# Minibinder mutants against a lumazine-binding protein

The target was the lumazine-binding protein from *Owenweeksia hongkongensis*.

Target sequence: MKLRFLILTVFTIAISSSSFAQSKSRAYDNAAAIEEVIREAYINGVYNTGYMLSVTQGFSPDFTAIVFEDKDQSRLETIEDWIKKTEQNKASGNLPLKGEQEVSFSIVKLEISNNIANACVQFMVGGKVQHTDFIGLYKFSTGWKLVNMMYEEGQEEK

Starting binder: MSKMAEYIKALARELQELIESGISEEELLKILGAQRRFIREAGDEDDEEELEKVIREALKAHREAQ

Predicted starting complex, target first:
């Protein structure tokens, strides 16, 4: 309780409190940074708003999604493919998404090992889960970015 | 039209908004450098050429807003 307050207010004091406190702060910072990049690049940038700087700051340029379809078929989608769709939606006057069209997410599980991470994310439209994404992330010198994704198109729960 | 042409048009608009909001030159140069790296991997040669035009215009607009 008081230790969290002290950490927040005290850049000026000092040294280091301890490696233990700094180690916990770094772990929390990584999880928060991953959530923020998923929110701003993927959920908001690609879907809700179409703000392209958020997209290109949060996705690796060689990002690919593997999307599984019916009958054991799959396709690869690139970040260029997603950007094109987002720009088409903007040009058609469909963005920003609102109300029952608004996209949101929930992180069900997050595993971080040094500079790599996996996130299990529920993708929701109007508060209803449409699919679950397995997202790969890497921490570059410039920050965490999405580097791959896997999800299944299909029937959500009826 | 080049591979990333619609993206580069959107980028130009967003850069103008950042410049009007008072972004520092240091932050603008970081963004522009990241855009060069992104387009080098995701775009084609026409996209790289068009990006350089957008960068020159952004730097000019930033100087004029000083």
């Amino acid at each position: 309780m008081k230790l969290r307050f002290l950490i927040l207010t005290v850049f000026t004091i000092a040294i280091s409190s301890s490696s233990f406190a700094q180690s916990k702060s770094r772990a929390y910072d990584n999880a928060a940074a991953i959530e923020e990049v998923i929110r701003e690049a993927y959920i908001n940038g690609v879907y809700n708003t179409g703000y392209m700087l958020s997209v290109t700051q949060g996705f690796s340029p060689d990002f690919t999604a593997i999307v599984f379809e019916d009958k054991d078929q799959s396709r690869l989608e690139t970040i260029e493919d997603w950007i094109k769709k987002t720009e088409q939606n903007k040009a058609s006057g469909n963005l920003p998404l609102k109300g029952e069209q608004e996209v949101s997410f929930s992180i069900v599980k997050l595993e971080i090992s040094n500079n790599i991470a996996n996130a299990c994310v529920q993708f929701m439209v109007g508060g209803k889960v449409q699919h679950t994404d397995f997202i790969g992330l890497y921490k570059f010198s410039t920050g965490w970015k999405l580097v791959n994704m896997m999800y299944e198109e299909g029937q959500e729960e009826k | 039209m080049s591979k990333m042409a619609e993206y580069i048009k959107a980028l130009a608009r967003e850069l103008q908004e950042l410049i009007e909001s008072g972004i520092s030159e240091e932050e603008l140069l970081k963004i522009l450098g990241a855009q060069r790296r992104f387009i080098r991997e995701a775009g084609d040669e026409d996209d790289e050429e068009e990006l350089e035009k957008v960068i020159r215009e952004a730097l000019k607009a930033h100087r004029e807003a000083q």

All structures and binding changes here came from a model's predictions of each variant's interface, and none was measured.

## 1. A10S

A10S was predicted to make the binder bind the target better. In helix 1, Ala10 had only grazed the target's Met52, Glu87 and Lys90. Serine rested against Met52 and hydrogen-bonded to Glu87 and Lys90. A hydroxyl can both donate and accept, which probably suited this acidic and basic pair. The mutant became the baseline.

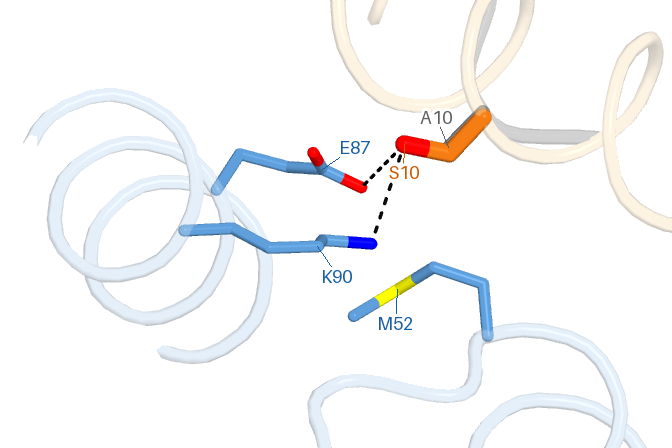
A10S beside the target's Met52, Glu87 and Lys90, with the old side chain gray, the new one orange and target residues blue. Each close-up shows one of several predicted models, with close polar atoms joined by dashes; only those that persist from model to model count as bonds in the text.

## 2. E14Q

The E14Q mutant's predicted binding fell far short of the baseline. Glu14, in helix 1, had lain against the target's Tyr51, Met52 and Leu53 and hydrogen-bonded to the backbone of Met52 and Leu53. Glutamine kept only the Leu53 interactions. These target residues sit where a loop enters a helix, so exposed backbone NH groups may have favored a charged carboxylate over a neutral amide.

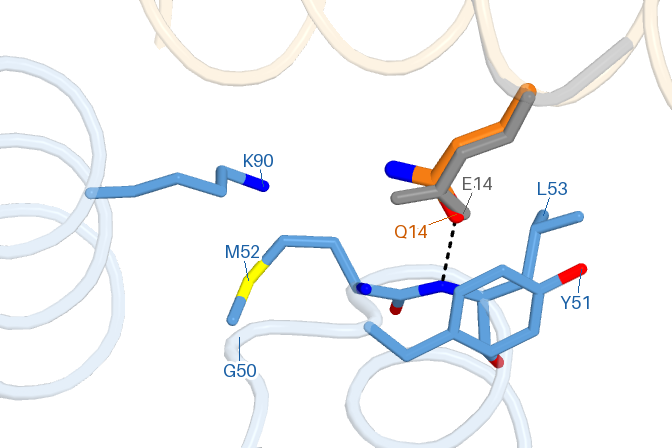
E14Q with the target's Tyr51, Met52 and Leu53.

## 3. F38W

Once F38W was made, the modelled interaction stayed about as strong as the baseline's. Phe38, in helix 2, had nestled against the target's Thr56, Pro61, Ile79 and Ile83. Tryptophan kept these contacts and added hydrogen bonding to the backbone of Thr56 and Phe59. That brought no evident benefit, and the swap was set aside.

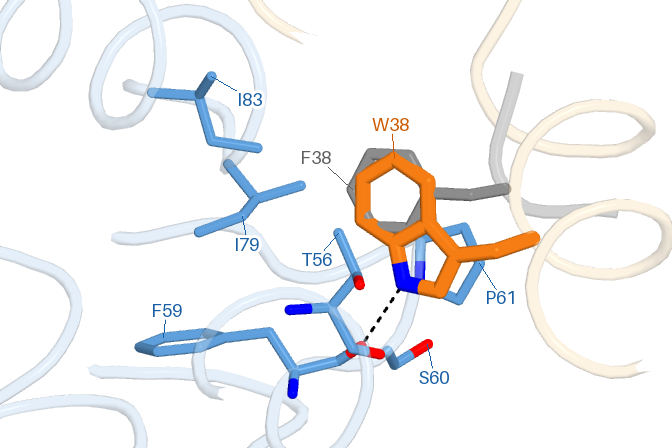
F38W among the target's Thr56, Phe59, Pro61, Ile79 and Ile83.

## 4. M4F

Introducing M4F left the predicted affinity essentially unchanged. In the binder's N-terminal loop, both methionine and phenylalanine leaned on the target's Glu80 and Ile83, so either hydrophobic side chain seemed adequate. The baseline stood.

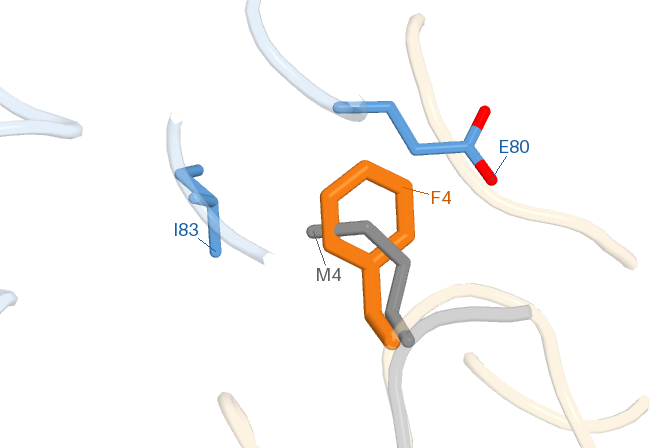
M4F next to the target's Glu80 and Ile83.

## 5. M4F+F38W+E49A

As a result of M4F+F38W+E49A, predicted affinity was gained. Phe4 touched the target's Glu80, and Trp38 again hydrogen-bonded to the backbone of Thr56 and Phe59, though both positions lost contact with Ile83. Binder position 49, in helix 3, had no lasting target contact as glutamate or alanine.

M4F and F38W had each been neutral alone, but E49A was never tested separately, so no single swap could be credited. The contacts did not explain the gain. All three swaps entered the baseline.

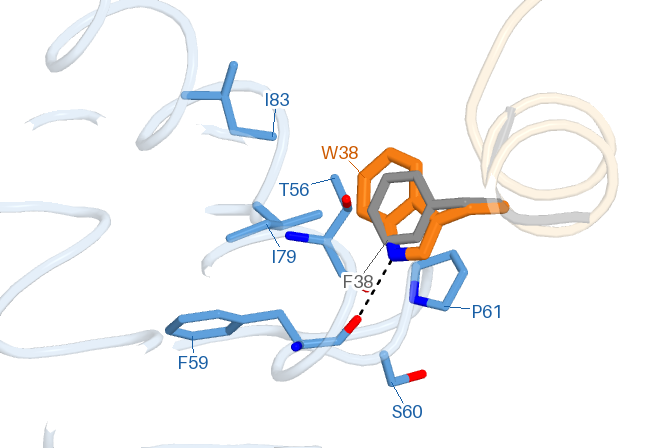
F38W near the target's Thr56, Phe59, Pro61 and Ile79, with the old binder laid onto the new pose.

## 6. E50Q

With E50Q, the binder was predicted to bind no differently. Neither side chain at this helix 3 position engaged the target, so the lost charge probably mattered little. The swap was not kept.

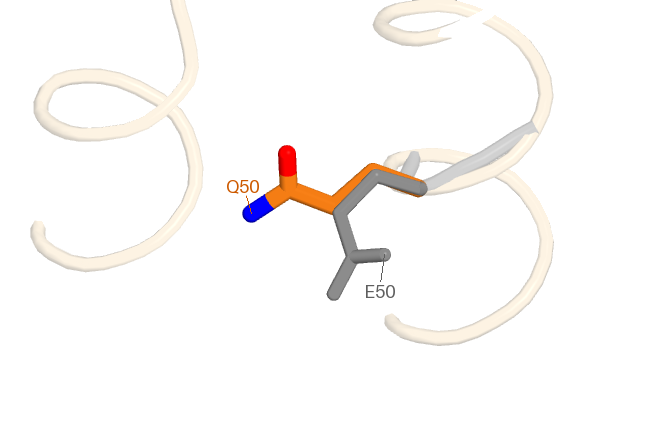
E50Q, with no target residue close enough to draw.

## 7. F4Y+E14M+E17L

The F4Y+E14M+E17L mutant badly underperformed the baseline in predicted binding, and could not be placed reliably on the target. Phe4 had touched the target's Glu80, while Glu17 in helix 1 had no regular partner. Methionine could not be expected to replace Glu14's backbone hydrogen bonds, making it the likeliest cause, although the swaps were not separated.

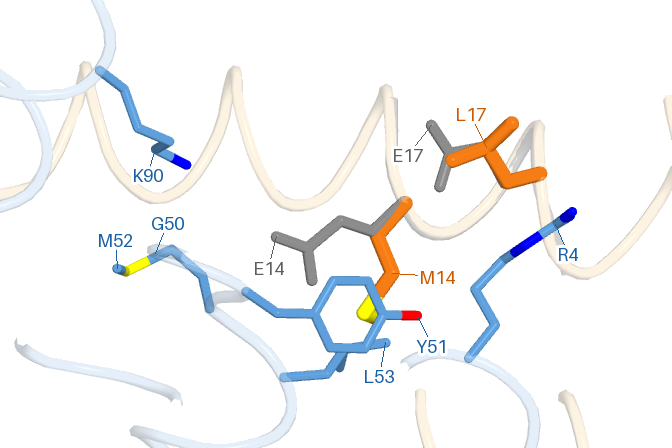
E14M and E17L near the target's Tyr51, Met52 and Leu53, with the mutant laid onto the earlier pose.

## 8. E14V

Once E14V was made, the predicted interaction was severely undermined, and no trustworthy binding arrangement emerged. Valine is short, branched and nonpolar, with nothing to offer the backbone of the target's Met52 and Leu53. Glu14 stayed.

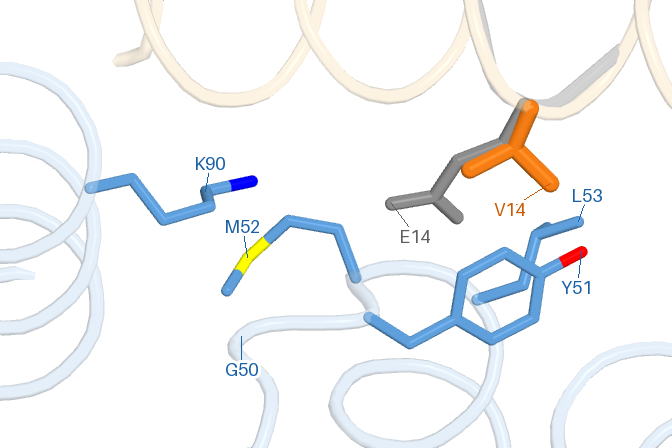
E14V near the target's Tyr51, Met52 and Leu53, with the mutant laid onto the earlier pose.

## 9. D44S

Introducing D44S kept the computed affinity about level. The binder's loop between helices 2 and 3 made no persistent target contact through either aspartate or serine here. The baseline was unchanged.

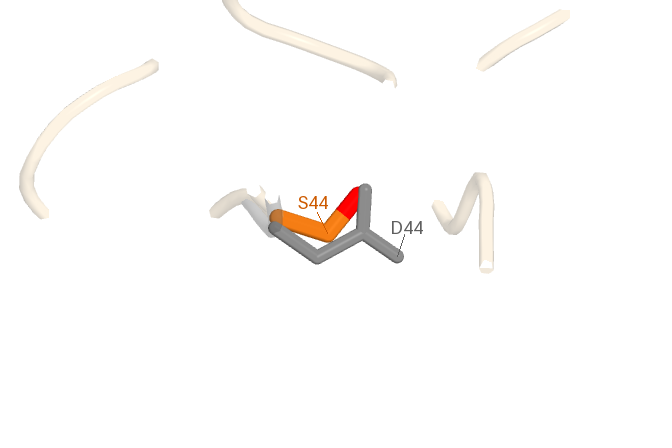
D44S, with no target residue within drawing range.

## 10. K3R+L11R+K30N

With K3R+L11R+K30N, a great deal of predicted affinity was lost, and the binder's placement became uncertain. Lys3, in the N-terminal loop, had formed a salt bridge with the target's Glu80. Leu11, in helix 1, had rested on the target's Leu53, while Lys30 in helix 2 had no stable contact. Putting a charge against Leu53 was a plausible cause, but L11R was not isolated. The mutant was dropped.

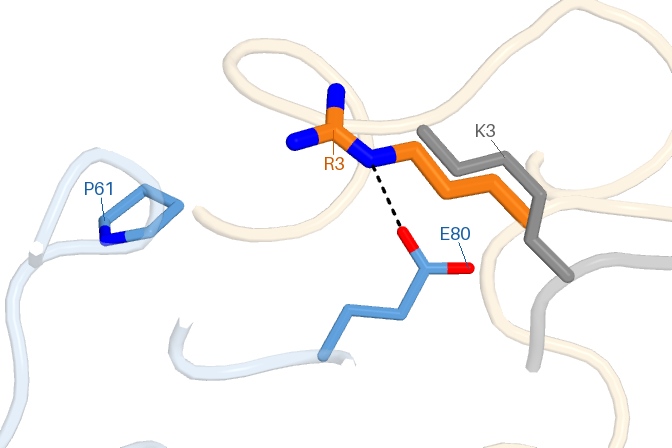
K3R with the target's Pro61 and Glu80.

## 11. E6Y+Q35M+A42R

E6Y+Q35M+A42R was predicted to make binding much worse. In helix 1, Tyr6 touched the target's Glu87, as Glu6 had. In helix 2, Gln35 had lain against the target's Leu53 and hydrogen-bonded to Thr56, whereas methionine only brushed them. Arg42 kept alanine's contact with the target's Pro61 and added a hydrogen bond to its backbone, contact with Glu80 and a salt bridge with Asp62.

Losing the Gln35 interactions may have outweighed these additions, but the blame could not be assigned. None of the swaps was kept.

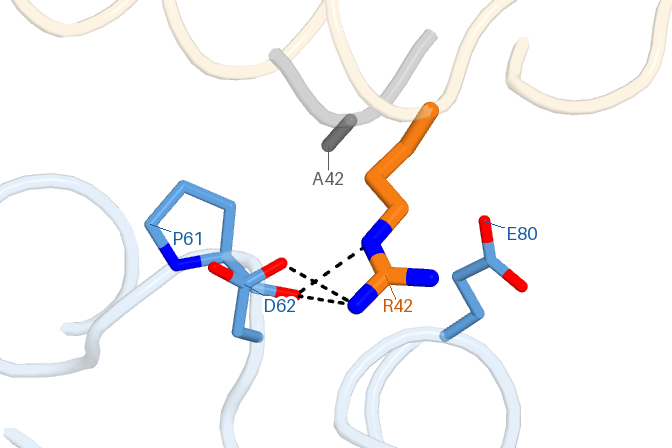
A42R beside the target's Pro61, Asp62 and Glu80.

## 12. E14K

The E14K mutant's modelled binding trailed the baseline by a wide margin. Lysine still touched the target's Tyr51 but lost Met52 and the backbone hydrogen bonds. Its amine donates rather than accepts, which fitted the idea that this site needed a negatively charged acceptor.

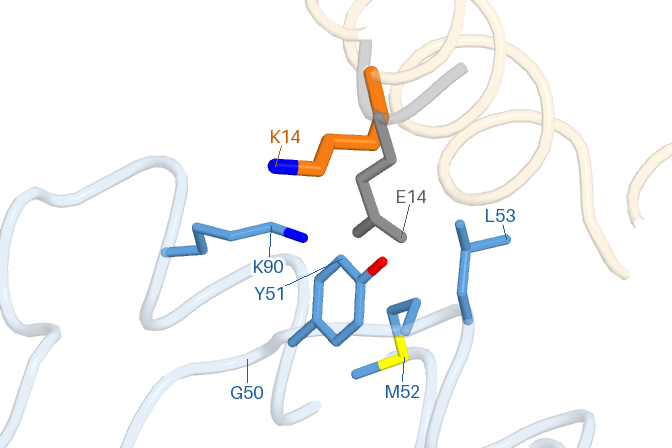
E14K with the target's Tyr51, Met52 and Leu53.

## 13. E64A

Once E64A was made, the predicted interaction was preserved. This position near the end of helix 3 had no consistent target contact before or after, and the swap was not adopted.

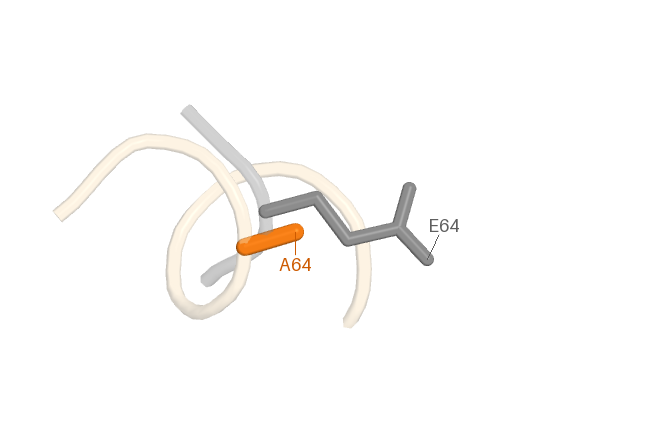
E64A, with no target residue near enough to show.

## 14. K3R

Introducing K3R alone lowered the predicted affinity. Arginine retained lysine's contact and salt bridge with the target's Glu80, so the contacts offered no explanation. The loss was smaller than in mutant 10, suggesting that the other swaps there had added to the damage. Lys3 stayed.

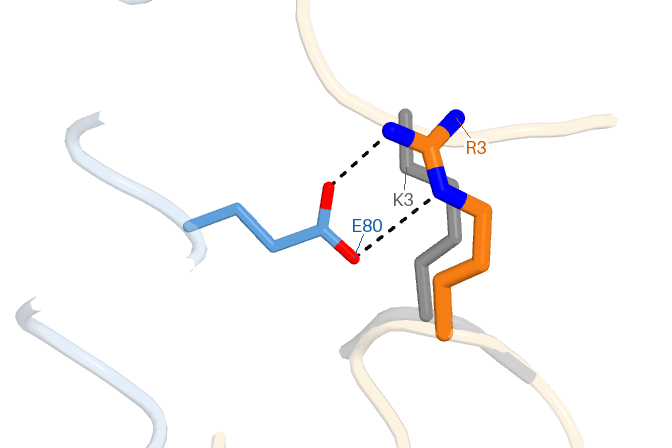
K3R beside the target's Glu80.

## 15. Y7A

As a result of Y7A, predicted affinity rose. Tyr7, in helix 1, had pressed against the target's Met52, Thr56 and Ile83 and hydrogen-bonded to Thr56. Alanine touched only Met52, but the binder's Phe4 now reached Ile83, Leu11 reached Met52 and Glu14 lay against Leu53 again. Removing the rigid ring may have let these neighbors settle onto the target. The mutant became the baseline.

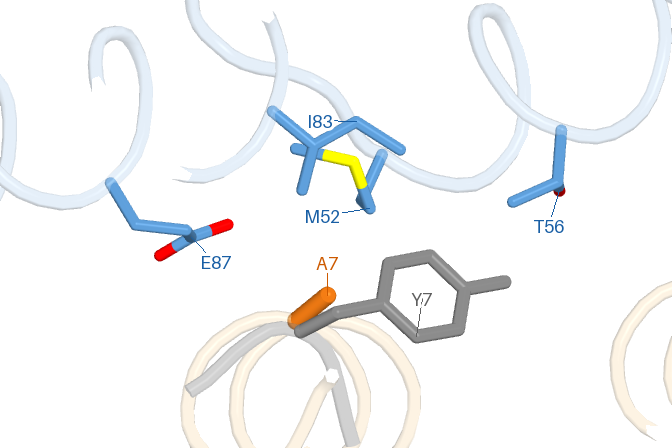
Y7A among the target's Met52, Thr56, Ile83 and Glu87.

## 16. E14L

E14L was predicted to make the binder bind far worse, leaving no dependable model of the complex. Leucine might have suited the target's nonpolar Met52 and Leu53 side chains, but it could not hydrogen-bond to their backbone. Glutamate was retained.

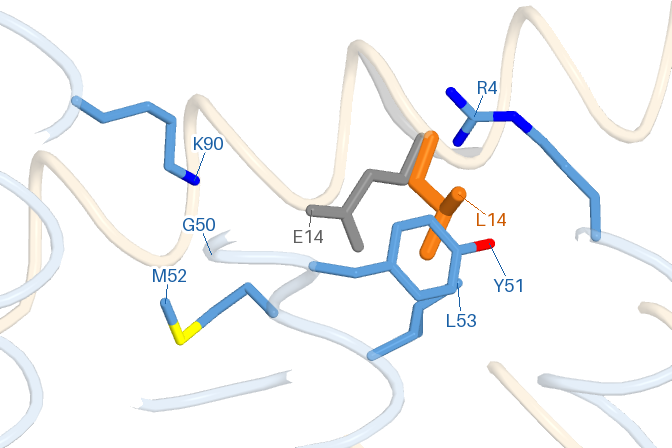
E14L near the target's Tyr51, Met52 and Leu53, with the mutant laid onto the earlier pose.

## 17. W38F

The W38F mutant's predicted binding paralleled the baseline. Phenylalanine gave up the backbone hydrogen bonding to the target's Thr56 and Phe59 but still covered Thr56, Pro61, Ile79 and Ile83. As in mutant 3, that coverage appeared to be enough. Trp38 remained.

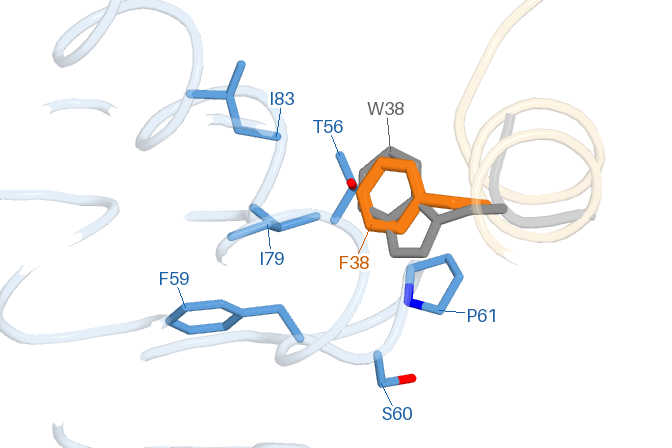
W38F among the target's Thr56, Phe59, Pro61, Ile79 and Ile83.

## 18. A7M

Once A7M was made, the computed interaction held at about the baseline level. Methionine kept alanine's contact with the target's Met52 and extended to Thr56 and Ile83. A long side chain was therefore tolerated, suggesting that tyrosine's drawback had been its rigid ring or hydroxyl. Ala7 stayed.

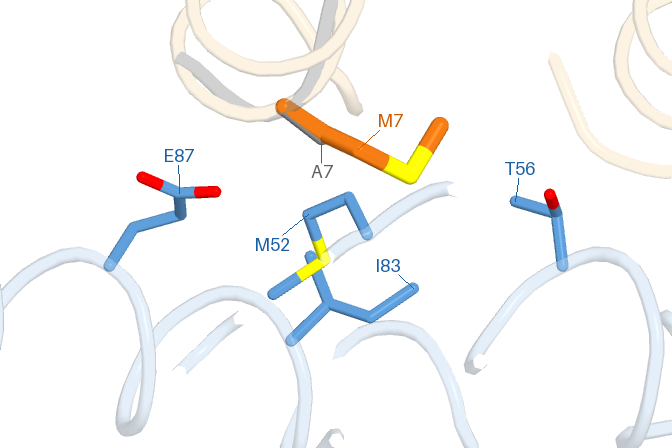
A7M among the target's Met52, Thr56, Ile83 and Glu87.

## What the predictions favored

The best design was mutant 15, carrying M4F+Y7A+A10S+F38W+E49A. It was predicted to bind far better than the starting binder, with a confidently modelled interface.

Final binder: MSKFAEAIKSLARELQELIESGISEEELLKILGAQRRWIREAGDEDDEAELEKVIREALKAHREAQ

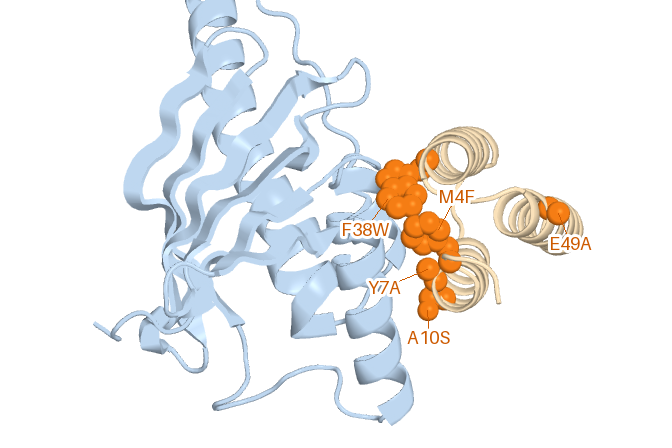
The final complex, with the target pale blue, the binder pale orange and side chains that differ from the start as orange spheres.

Above all, the predictions favored glutamate at binder position 14, hydrogen-bonding to the backbone of the target's Met52 and Leu53. Every replacement tried, even glutamine, brought a large predicted loss.

Elsewhere in helix 1, they favored serine at position 10 between the target's Glu87 and Lys90, and alanine or methionine over tyrosine at position 7. Position 38 accepted phenylalanine or tryptophan against the target's Thr56, Pro61, Ile79 and Ile83. Position 4 accepted methionine or phenylalanine, and lysine at position 3 was preferred to arginine beside the target's Glu80.

The binder's Leu11 and Gln35, both against the target's Leu53, looked worth preserving, although they were changed only in combinations. Swaps away from the interface at binder positions 44, 50 and 64 made no appreciable difference. The predictions argued against giving up the position 14 carboxylate, and against assuming that more contacts meant tighter binding.